The target is an antibiotic biosynthesis monooxygenase from Actinomycetes.

Target sequence: MSSGPTAHASVLRHKAVPGRRDQLIEAWRRNMPEAVTDNDGHVAYVLCASFADPDELLIFQHYRSAADAQRFLGNPAYLKYLEESRDLLAGPPEVEPVEPLWSKGPVQDTVGPLNP

Starting minibinder sequence: GLSKAEKLERIDKGLAEAKRALAENRAAHAEAVRNGEKVDEVKVYVRGQSLAWNIADLKQQKRYVEAQ

All structures here are computed, and each outcome is calculated from the modelled interface rather than measured.

## Variant 1: Q49V

Q49, in the binder's second helix, rests against target L73. Replacing it with valine is predicted to be neutral. V49 still touches L73, but binder Y45 loses contact with target P92, and binder W53 with target L73. These losses may offset any benefit of a more hydrophobic side chain. The starting design remains the best so far.

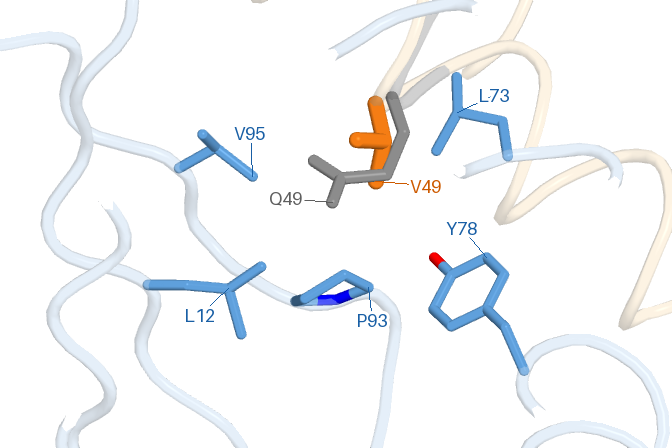
Q49V, with the old side chain in gray, the new one in orange, and target L12, L73, Y78, P93 and V95 in blue. Dashes in these pictures mark polar contacts in a single prediction; only those that persist from model to model count as bonds in the text.

## Variant 2: D57E

Binder D57, two turns along the helix, contacts target A66. Lengthening it to glutamate is predicted to be harmless. E57 keeps the same charge and partner, so the extra methylene seems to add nothing, and aspartate stays.

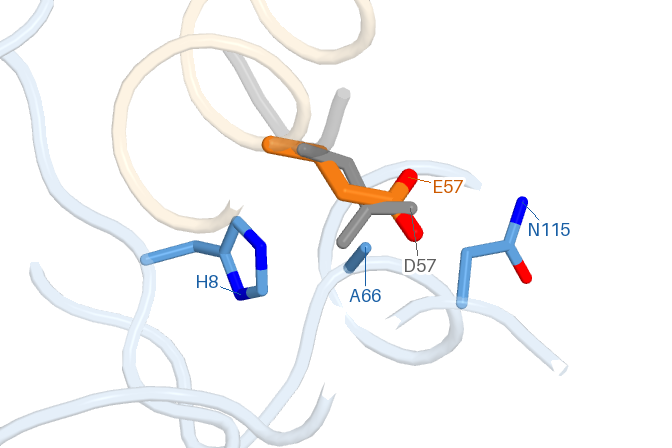
D57E beside target H8, A66 and N115.

## Variant 3: W53Y

Binder W53 lies mid-helix against target H8, A9, S10, Y63, A69 and L73. Tyrosine here is favored by the calculation, giving a new best design so far.

Y53 retains target H8, A69 and L73, reaches V95 and hydrogen bonds to target Q61. Elsewhere, binder V42 gains contact with target R86, and binder Q49 hydrogen bonds to target Y78. The smaller ring may fit better between the target's strands and helix, letting neighboring residues settle.

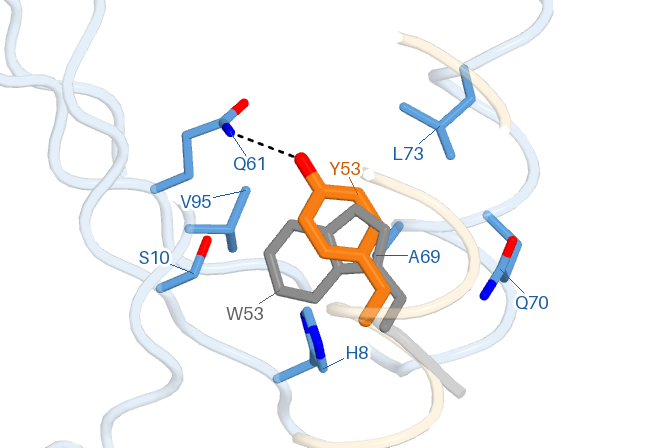
W53Y among target H8, S10, Q61, A69, Q70, L73 and V95.

## Variant 4: Y53L

Leucine replaces binder Y53, which touches target H8, A69, L73 and V95 and hydrogen bonds to target Q61. The mutation is predicted to be deleterious. L53 reaches only the target's helical residues A69, Q70 and L73, while the contacts of binder V42 with target R86 and binder A52 with target V95 disappear. Leucine probably lacks the reach and flat face needed to span this site, so tyrosine stays.

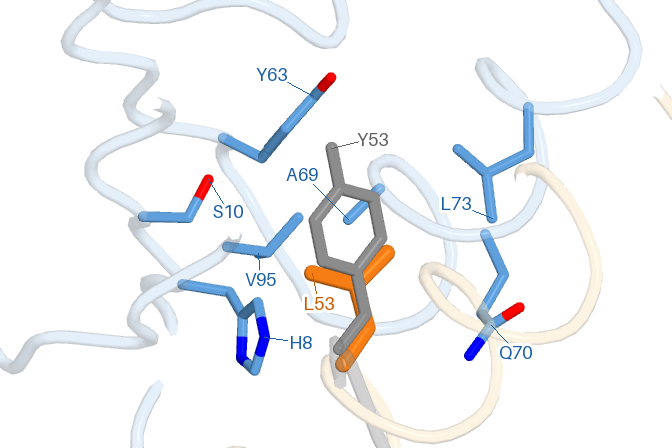
Y53L with target H8, A69, Q70, L73 and V95.

## Variant 5: Q61M

The binder's own Q61, late in the second helix, has no consistent partner on the target. Methionine is predicted to be tolerated, without benefit, and is not kept. M61 finds no partner either, which likely explains the result. Binder N54 gains a hydrogen bond to target Q70, while binder V42 loses target R86.

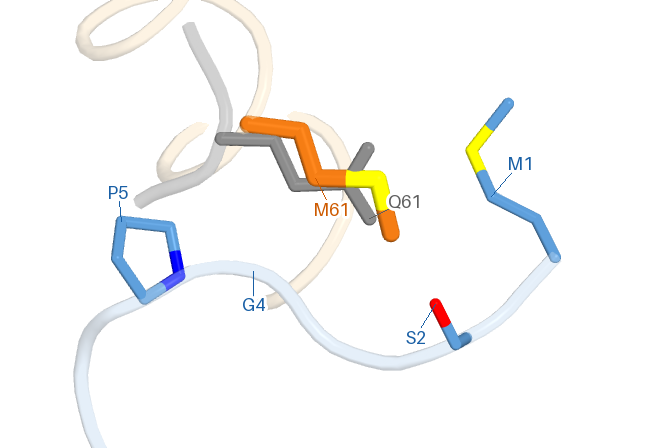
Binder Q61M with target M1, S2, G4 and P5.

## Variant 6: Q60W

Binder Q60 touches target P5 and hydrogen bonds to the backbone of target A7. Tryptophan is expected neither to help nor to hurt. W60 gives up both interactions and leans on target E99 instead, apparently an even trade. Glutamine is retained.

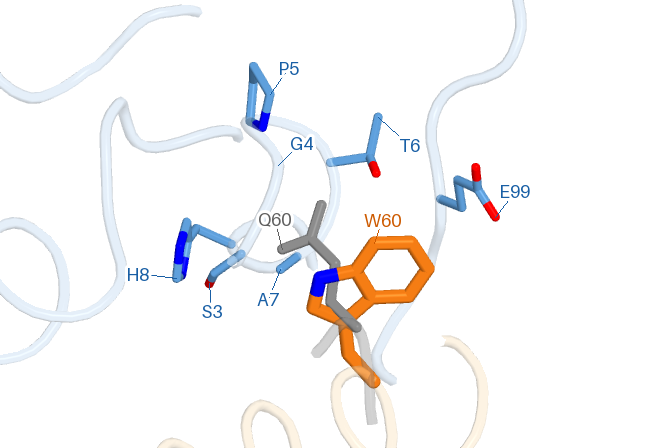
Q60W near target P5, A7, H8 and E99.

## Variant 7: D57E

Glutamate again replaces binder D57 beside target A66, now with Y53 in the binder. The predicted effect is neutral, and the mutation is dropped. E57 still contacts only A66, and an added hydrogen bond from binder N54 to target Q70 brings no evident gain.

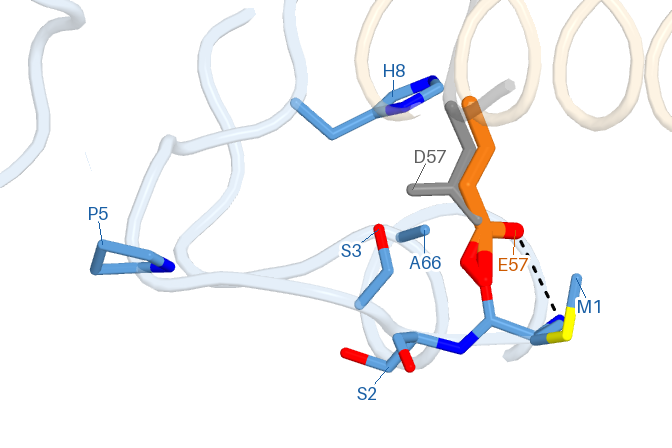
D57E with target P5, H8 and A66.

## Variant 8: V42D

Binder V42, near the start of the second helix, nestles against target L82, E83 and R86. Aspartate is predicted to be severely damaging. D42 forms a salt bridge with R86 but loses the other partners. The ion pair probably cannot repay the loss of hydrophobic contact with L82 and the cost of a negative charge near E83. Valine stays.

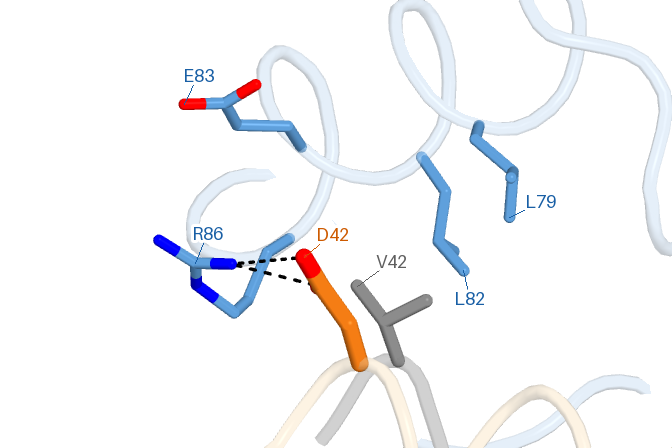
V42D facing target L79, L82, E83 and R86.

## Variant 9: A52K

Binder A52 sits against V95 on a target strand. Lysine is predicted to be beneficial, making W53Y+A52K the best design so far.

K52 also touches V95 and forms no salt bridge. Binder Y45 gains a hydrogen bond to the backbone of target P93, while binder Y53 loses its bond to target Q61, suggesting that bond is dispensable. The contacts do not clearly explain the gain, though lysine's flexible stem may cover V95 while its charge stays in water.

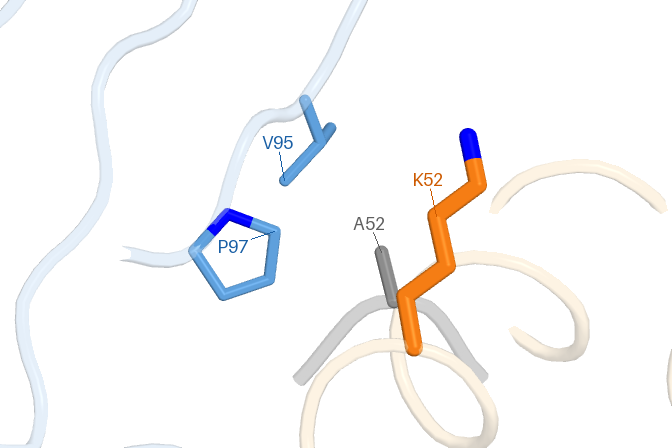
A52K beside target V95 and P97.

## Variant 10: N25L

N25 belongs to the binder's first helix and makes no lasting contact with the target. The calculation is indifferent to leucine here, so it is not carried forward. L25 likewise stays off the target, the likely reason it matters little, although binder E41 loses contact with target R86.

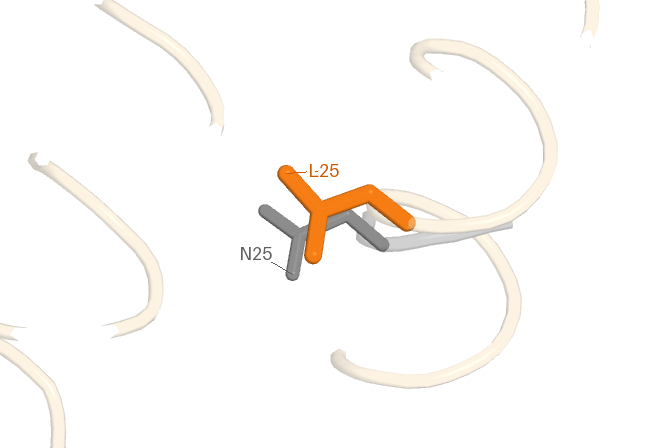
N25L, with no target residue close enough to be drawn.

## Variant 11: Y53A

In the best design so far, binder Y53 contacts target A69, L73 and P97. Trimming it to alanine is expected to hurt greatly. The variant yields no reliable bound arrangement, so its contacts cannot be described. Together with the leucine result, this suggests that the aromatic ring anchors the interface. Y53 is retained.

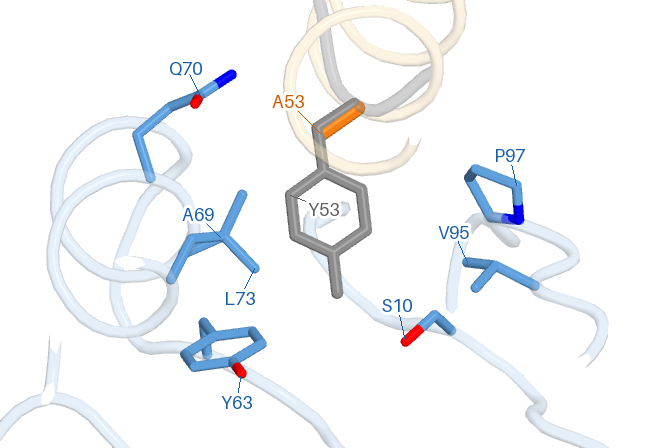
Y53A laid onto the earlier design's pose, with target S10, Y63, A69, L73 and P97.

## Variant 12: K52F

Phenylalanine replaces binder K52, which lies against target V95. The calculation disfavors this mutation, and lysine stays. F52 still touches V95, and binder Y64 gains target G4, but the hydrogen bonds from binder Y45 to target P93 and from binder Q49 to target Y78 are lost. A rigid, bulky ring may shift the helix in a way that small alanine and flexible lysine do not.

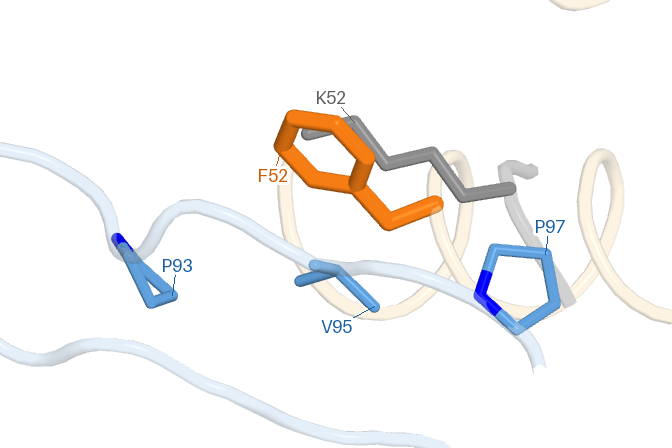
K52F near target P93, V95 and P97.

## Variant 13: Q49V

Binder Q49 now touches target L73 and V95 and hydrogen bonds to target Y78. In this background, valine is predicted to be advantageous, and it joins the best design so far.

V49 keeps L73 and V95 without the hydrogen bond, and binder Y53 gains contact with target Q70. A compact nonpolar side chain plausibly suits this hydrophobic patch. Because the same mutation is neutral in the starting design, its benefit appears to depend on W53Y, A52K or both.

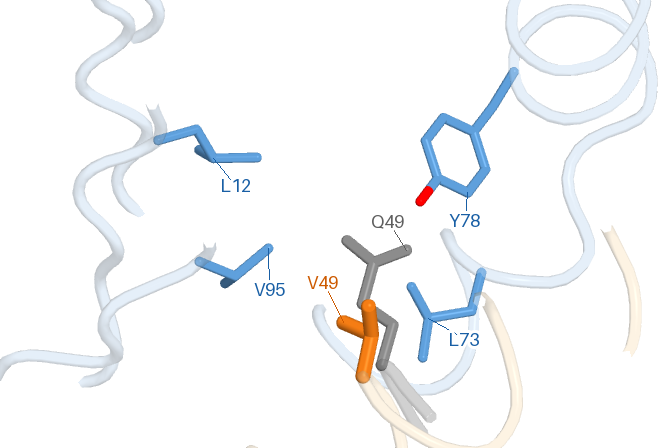
Q49V among target L12, L73, Y78 and V95.

## Variant 14: Y45Q

Binder Y45 lies against target L82, P92 and P93 and hydrogen bonds to the P93 backbone. Glutamine is predicted to be harmful and is not kept. Q45 preserves the bond and contact with P93 but loses L82 and P92. Binder K52 gains target P97, while binder R63 and A67 lose target P116. The hydrogen bond alone seems a poor substitute for the ring's broad surface.

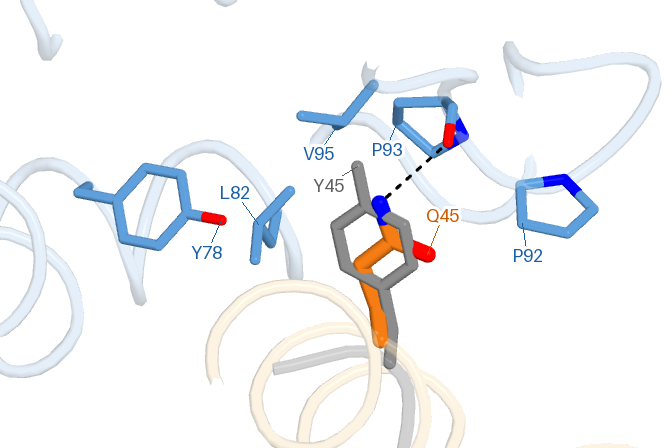
Y45Q with target Y78, L82, P92, P93 and V95.

## Variant 15: Y45L

Leucine takes the place of binder Y45 against target L82, P92 and P93. This too is predicted to be deleterious, leaving tyrosine in place. L45 holds L82 and P93 but loses P92 and the backbone hydrogen bond. Farther away, binder R63 loses target P116, and binder Y64 loses target P113 and its hydrogen bond to target E99. Tyrosine probably does better than either replacement because it combines a flat ring with a polar tip.

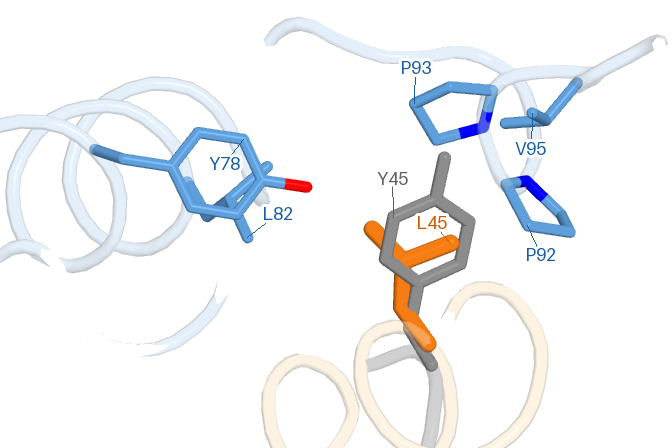
Y45L with target Y78, L82, P92, P93 and V95.

## Variant 16: N54S

Binder N54 only grazes target Q70. Serine is predicted to be neutral and is not adopted. S54 hydrogen bonds to Q70, but binder R63 loses target P116 and binder Y64 loses its bond to target E99, perhaps cancelling any gain.

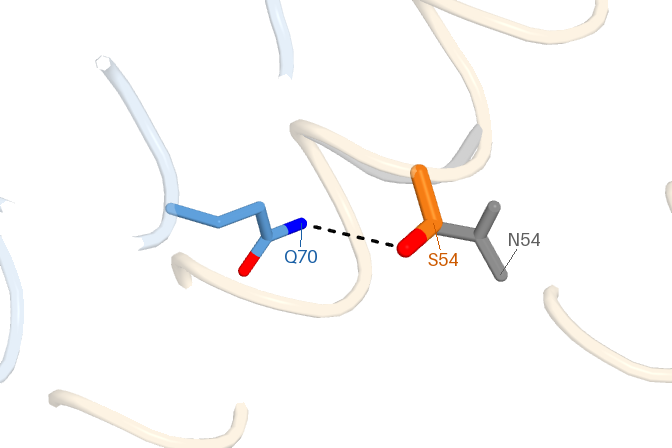
N54S beside target Q70.

## The resulting design

The best design overall is variant 13, Q49V+A52K+W53Y. The calculation strongly favors it over the start and predicts its interface with confidence.

Final sequence: GLSKAEKLERIDKGLAEAKRALAENRAAHAEAVRNGEKVDEVKVYVRGVSLKYNIADLKQQKRYVEAQ

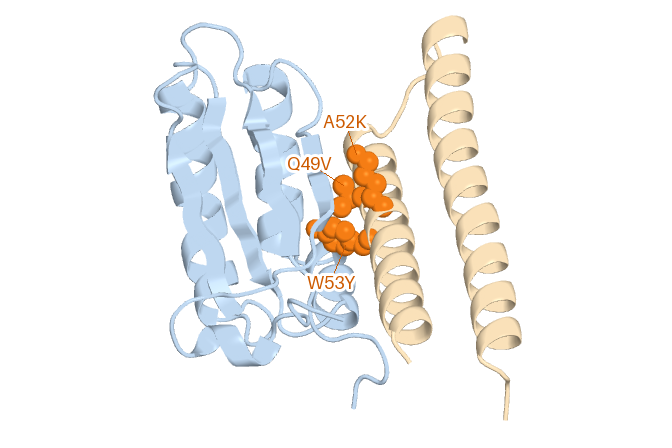
The final complex, with the target in pale blue, the binder in pale orange and the side chains of Q49V+A52K+W53Y as orange spheres.

The predictions favor a binder helix that presents a largely hydrophobic face through positions 42, 45, 49 and 53. Position 53 calls for an aromatic ring against target A69, L73 and P97, with tyrosine preferred to tryptophan. Tyrosine is also preferred at 45, where it covers target L82, P92 and P93 and bonds to the P93 backbone. Valine suits position 42 beside target L82 and, with binder K52 and Y53 present, position 49 beside target L73 and V95. At 52, lysine is favored over alanine, though the reason is uncertain.

Binder S50 adds hydrogen bonding to target Q70, and binder Q60, R63 and Y64 make polar contacts with target E99, but their importance is not established. The mutations tried at binder positions 25, 54, 57, 60 and 61 make little predicted difference. The calculations argue against aspartate at 42, phenylalanine at 52 and removing the ring at 45 or 53, and they suggest that a salt bridge or hydrogen bond is unlikely to make up for lost hydrophobic contact at the heart of this site.